How does a small helical protein grip a surface that is part grease and part charge? This site on an Fe-S-cluster oxidoreductase from Methanocella is built mostly from loops and strands, with a phenylalanine and prolines set among serines, aspartates and arginines. A binder has to cover the nonpolar patches while giving the polar groups something in exchange for the water they lose.

The target: MGCPSTSFFEKCKKCKACCRAASSFVRIYVCRHEEDLIKLLRADGMDEAYITVPPSASCRFLGDDGCILGDIKPFQCRLYPLLILSDGSLGLDPACTYSGEYISRLSDHSSDARRHLEAMKREAATLTDKERQLLSEWSRYVCDIVKLY

The starting minibinder, 77 residues long: DFWDELYRYLETFSLEERRAFYRVMNELFDYARREGIRFKGVREFFEAFLDYAAENDDNEDAWDALEEFAEDYWRNQ

Here is the predicted structure of the unmutated complex.
Amino acid sequence: MGCPSTSFFEKCKKCKACCRAASSFVRIYVCRHEEDLIKLLRADGMDEAYITVPPSASCRFLGDDGCILGDIKPFQCRLYPLLILSDGSLGLDPACTYSGEYISRLSDHSSDARRHLEAMKREAATLTDKERQLLSEWSRYVCDIVKLY
Amino acid sequence: DFWDELYRYLETFSLEERRAFYRVMNELFDYARREGIRFKGVREFFEAFLDYAAENDDNEDAWDALEEFAEDYWRNQ
């Protein structure tokens, strides 16, 4: 593979923590531009607007080697550990095991964290106001969010 | 685990039954969040799901099948 390392996301395949619900539900919203994901959810009889992970469950798409959705993994999951805040800006969830490393790499403009941040900003700019609002609902339940200016 | 087996079982259900399952799951999510309800484990949650489904959806045969599935699952633990 000629692509740069994806070390943060390779670690996520091993960690899997954000794909498992604990004492409360996890809801993952599906954006309108995610057409292939929508097709898959529709074919399975699932709600096309979001994926709900019940308490004490793993996401139904979590496989042995990480998320089986690959390239059509929901935007919210690809965004994490970044979060969309209620004011439309981006924050970072300190609960992710790799958030400290993520933050430490942001000052290096060639780092995989910086590339991820810039890519997510570009994709987030394509969201409707309603979609941005829905994605920001998750951040209301996250403690001690690190603001990224 | 329970969810893996449940999801596999759902593949044998009709599209309409699967739609009802996921819709009820999403409605229960909204209800539990509004009421501050938490669940201690998988069995407690799924029993609440079936109670909610029976009260809020007419797919009785599907809910009966899932109840039987769950009873069989936990009997064999």

Every structure here is computed, and every change in binding is a model's judgment of the interface, not a measurement. Replacements are always in the binder, and each candidate is built on and compared with the baseline, the best design so far.

The bottom line on R18F+R38K+F39Y is much poorer predicted binding. In the baseline, R18 on the binder's second helix hydrogen-bonds to the backbone of target D44, while loop residues R38 and F39 meet target S23 and P55. Phenylalanine cannot donate that hydrogen bond, a possible cause, but the model finds no reliable pose to check.

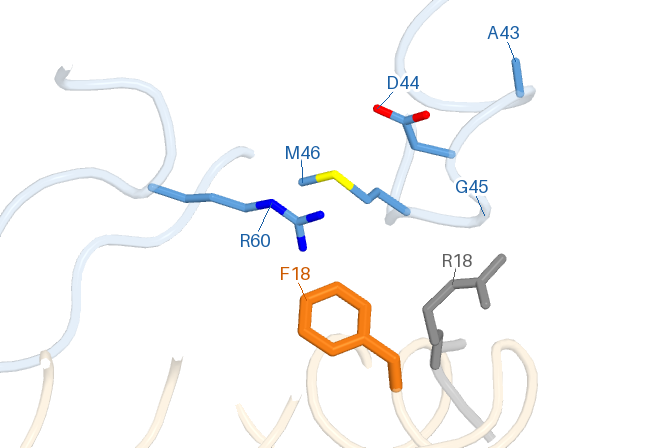
R18F near target D44 and G45, with the old side chain gray, the new one orange and target residues blue. These views use one predicted model apiece and draw its polar contacts as dashes; only those that persist from model to model count as bonds in the text.

Y7L+M25K is a large predicted loss for binding, with no dependable placement. Y7, on the first helix, lies against target R60, and binder M25 against target P54. Lysine brings a charge to a nonpolar contact and leucine gives up a flat ring, so either could be responsible.

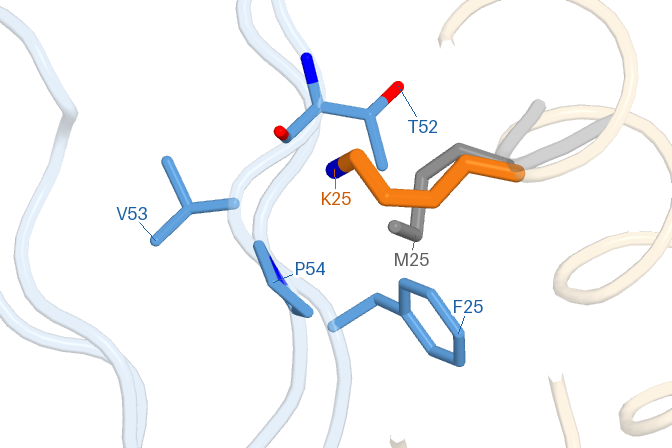
M25K near target F25, T52 and P54.

Engineered into the baseline, R19Q+Y22Q+A32M+R33V is expected to loosen binding sharply, and its pose is uncertain. Binder R19 rests on target G45, while A32 and R33 only graze the target. Binder Y22 looks the costliest to lose, since it both covers target M46 and hydrogen-bonds to target R60.

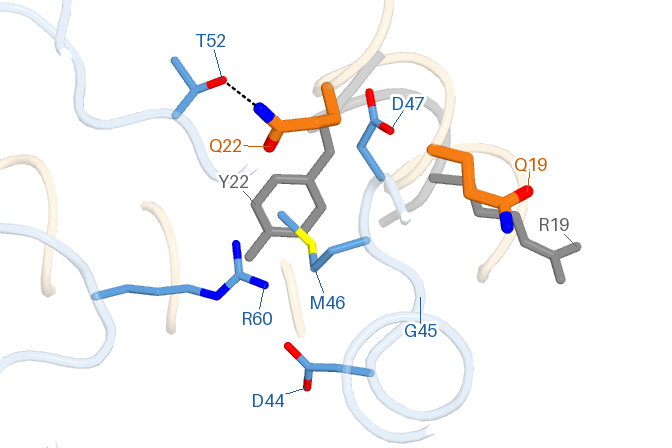
Y22Q and R19Q near target G45, M46 and R60.

Per the model, R19V+Y22L+R33F+R38Y probably impairs recognition severely. Leucine at 22 stays greasy but cannot hydrogen-bond to target R60, and tyrosine at 38 may not reproduce arginine's bond to target S23. Without a trustworthy pose, the blame stays shared.

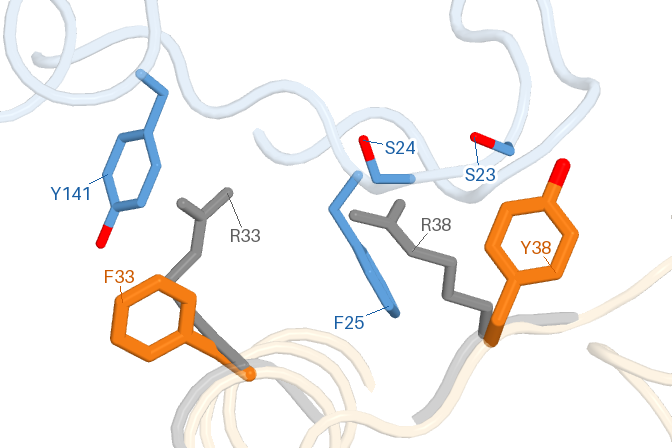
R33F and R38Y near target S23, F25 and Y141.

Y22F+N26S shows a clear loss in predicted affinity and no settled pose. Phenylalanine keeps the ring but drops the hydroxyl that presumably bonds to target R60. Binder N26 hydrogen-bonds to target D47 and T52 and leans on Y50, a span that serine may be too short to cover.

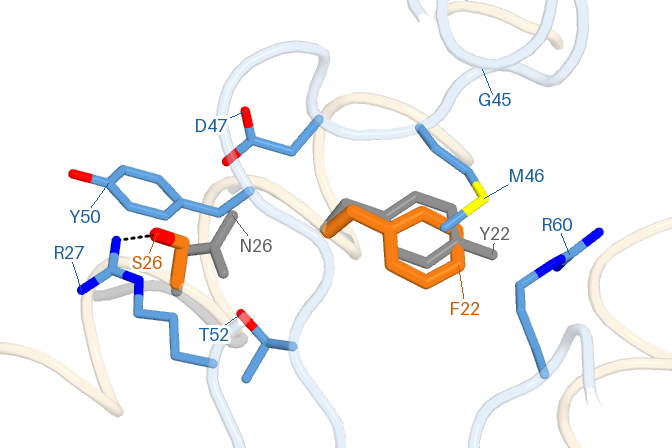
Y22F and N26S near target D47, Y50, T52 and R60.

According to the prediction, D1E+E11A+A32S makes the binder better at holding the target, and it becomes the baseline. Positions 1 and 11 make no lasting contact before or after, and S32 brushes target F25 just as alanine does. Binder R38 picks up a hydrogen bond to target S24, but the replaced residues' own contacts don't explain the gain.

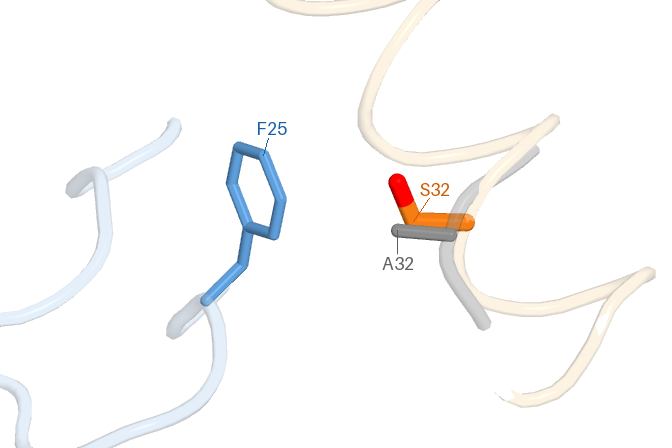
A32S beside target F25.

For F29R+F45I, the computed verdict is much poorer binding, with no convincing pose. Binder F29 sits against target F25, R27 and T52, and F45, on the third helix, against target F25, P54 and P55. Arginine would put positive charge beside target R27, and isoleucine lacks the broad face that suits proline rings.

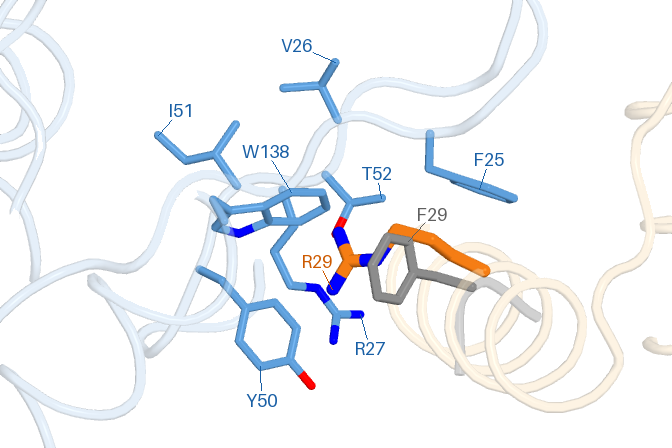
F29R near target F25, R27 and T52.

R18Y+R19L+S32F+R38T is a heavy loss in the model, which cannot place it reliably. It removes the arginines that meet target D44, G45, S23 and S24, and adds bulk near target F25. Losing long hydrogen-bond donors at 18 and 38 is one plausible explanation.

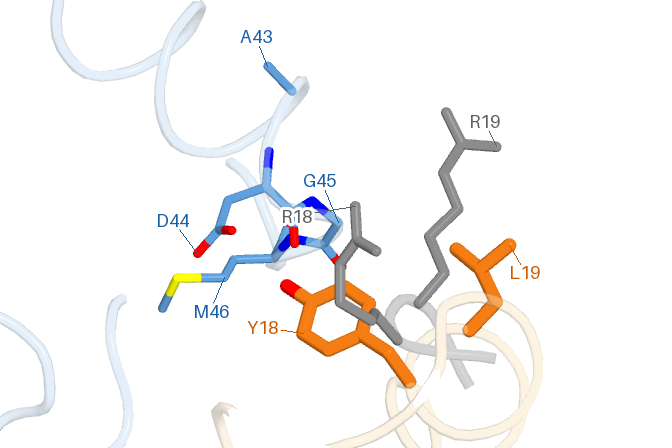
R18Y and R19L near target D44 and G45.

Built into the baseline, W3M+F45Y is predicted to tighten binding, and both replacements carry forward. Methionine covers target P54 and A57 as tryptophan does, and tyrosine keeps the ring against target F25, P54 and P55. Binder M25 loses its contact with target F25, and N26 a backbone hydrogen bond with target R27, so the contacts leave the improvement unexplained.

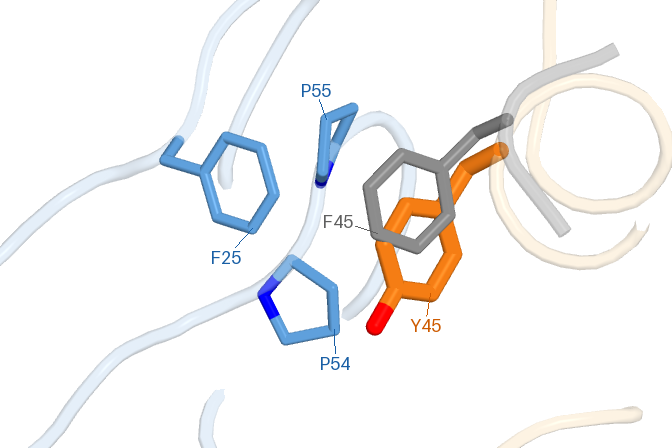
F45Y against target F25, P54 and P55.

The model suggests that R19N+N26D greatly impairs recognition, and it offers no firm pose. Binder N26 hydrogen-bonds to target R27 and T52 in this baseline. Aspartate has the same shape, but it loses the amide donor and brings negative charge near target D47. The shorter side chain at 19 may also miss target G45.

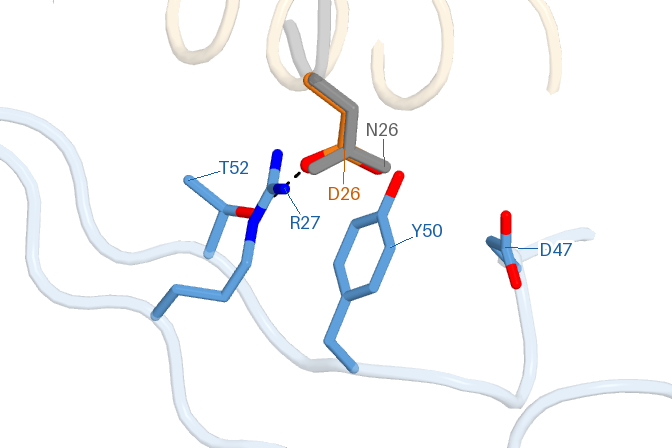
N26D among target R27, D47, Y50 and T52.

Y7L+F29L+Y45N gives a steep drop in computed affinity and an unresolved pose. It strips the rings that meet target R60, R27, F25 and the P54–P55 pair. Leucine is still hydrophobic, but smaller side chains may leave these surfaces poorly covered.

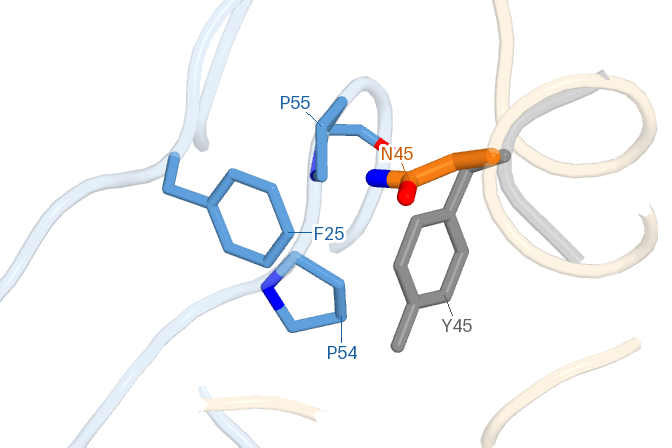
Y45N near target F25, P54 and P55.

By the prediction, Y7M+R18L+R33I makes the binder far worse at holding the target, with no credible placement. Besides the ring on target R60, it gives up R18's hydrogen bonds to the backbone of target A43 and D44. Replacing binder R33 removes a like charge near target R27, but also a salt bridge to target E137.

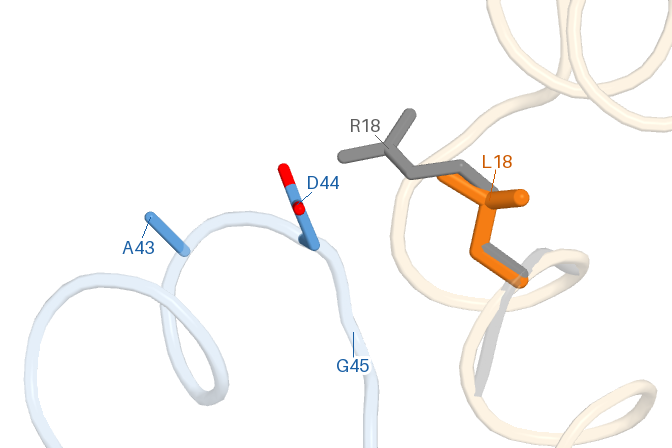
R18L near target A43, D44 and G45.

The upshot of L15F+R19Q+M25F is much poorer predicted binding. Binder F15 settles onto target G45, which leucine only skims, Q19 keeps its contact there, and F25 still covers target T52 and P54. Binder F29 gains target T52, but L28 leaves target F25, and F39 loses both target S23 and P55. The added bulk may shift the binder enough to lift its loop away.

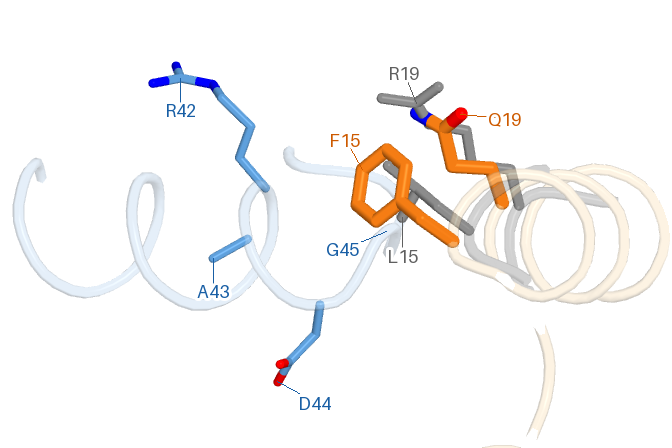
L15F and R19Q near target D44 and G45.

Y22K+F29Q+D30S+F39M is a major predicted loss, without a clear pose. Lysine at 22 puts a positive charge where tyrosine bonds to target R60, and serine at 30 gives up the salt bridge to target R27. The rings against target F25 and P55 go too, so no single cause stands out.

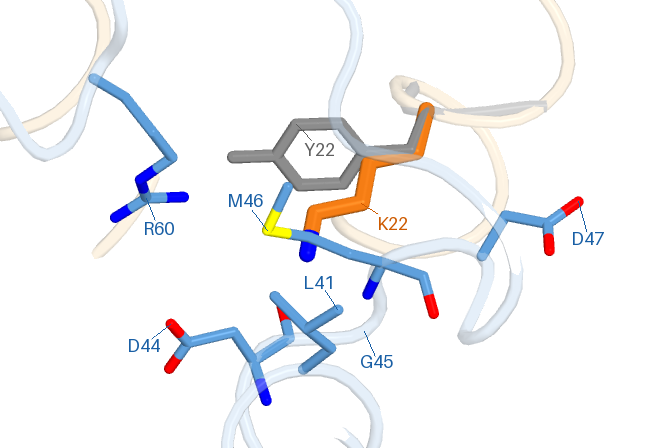
Y22K near target G45, M46 and R60.

Added to the baseline, E17D+K40Y+G41K+Y45F tightens the modelled binding and is carried forward. Binder K40 hardly reaches target S56, whereas Y40 lies against target S23 and makes a backbone hydrogen bond with S56. Binder F39 also bonds to S56, and M25 regains target F25. Position 17 stays clear of the target, 41 stays marginal, and the restored F45 keeps the same partners. A better-seated loop is a likely reason, though no replacement is tested alone.

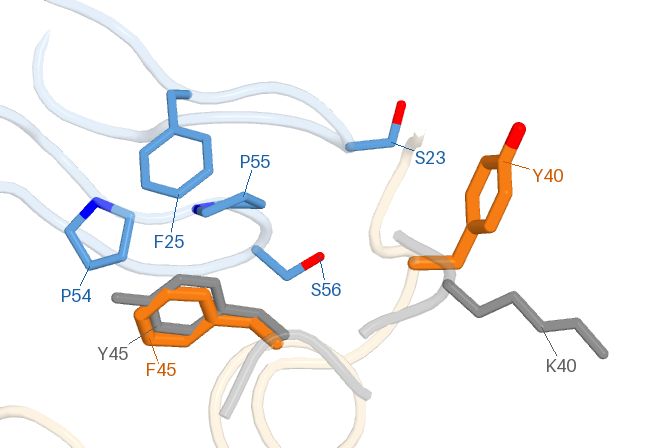
Y45F and K40Y near target S23, F25, P54, P55 and S56.

In the model, Y7F+K41I probably damages recognition badly, leaving the pose in doubt. Binder K41 only skims target S56, and phenylalanine keeps a ring that could meet target R60. The tyrosine hydroxyl may matter, or the loop may dislike a branched hydrophobic residue, but the contacts don't settle it.

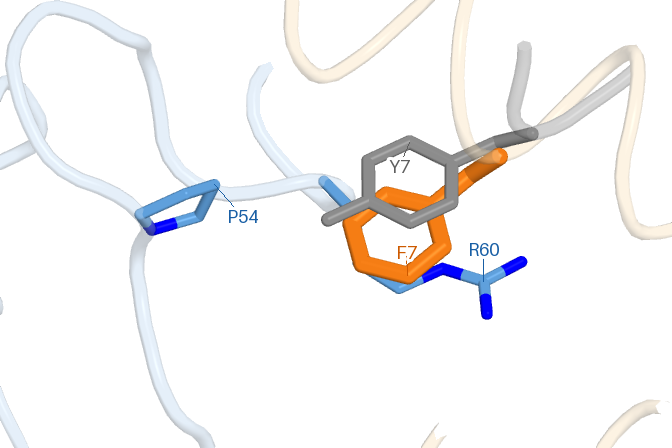
Y7F near target P54 and R60.

The best design overall is the starting binder with D1E+W3M+E11A+E17D+A32S+K40Y+G41K. It is predicted to bind far better than the start, with a confidently modelled interface.

Its sequence: EFMDELYRYLATFSLEDRRAFYRVMNELFDYSRREGIRFYKVREFFEAFLDYAAENDDNEDAWDALEEFAEDYWRNQ

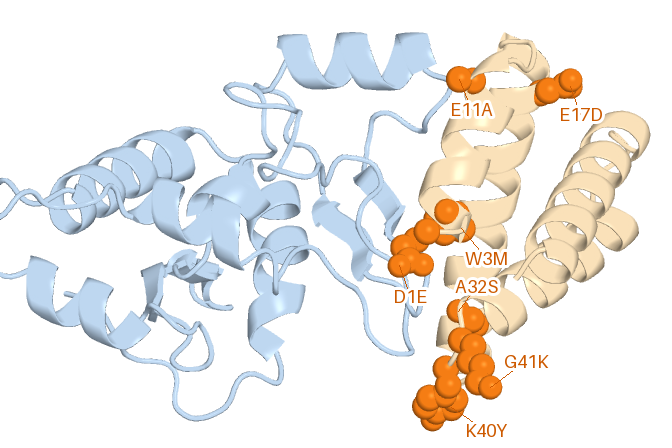
The final complex, with the target pale blue, the binder pale orange and side chains that differ from the start as orange spheres.

What does this target want? The predictions favor a nonpolar cover over target F25, P54 and P55: binder rings at 29, 39 and 45, backed by M25 and L28. Phenylalanine or tyrosine serves at 45, and methionine is enough at 3.

Around that cover, they favor specific polar partners. Binder Y7 and Y22 meet target R60, R18 reaches the backbone of target D44, and R19 rests on target G45. Binder N26 offers a neutral amide to target T52, and D30 a negative charge to target R27. In the binder's loop, R38 and Y40 engage target S23, while the backbone at 39 and 40 bonds to target S56.

They disfavor removing the central rings, adding charge at 22, 25, 26 or 29, and trading the contacting arginines for hydrophobic residues. Even conservative swaps at Y7, Y22 and N26 appear only in weaker candidates. Since the replacements all come in groups, these are patterns in the predictions, and the role of any one residue remains an inference.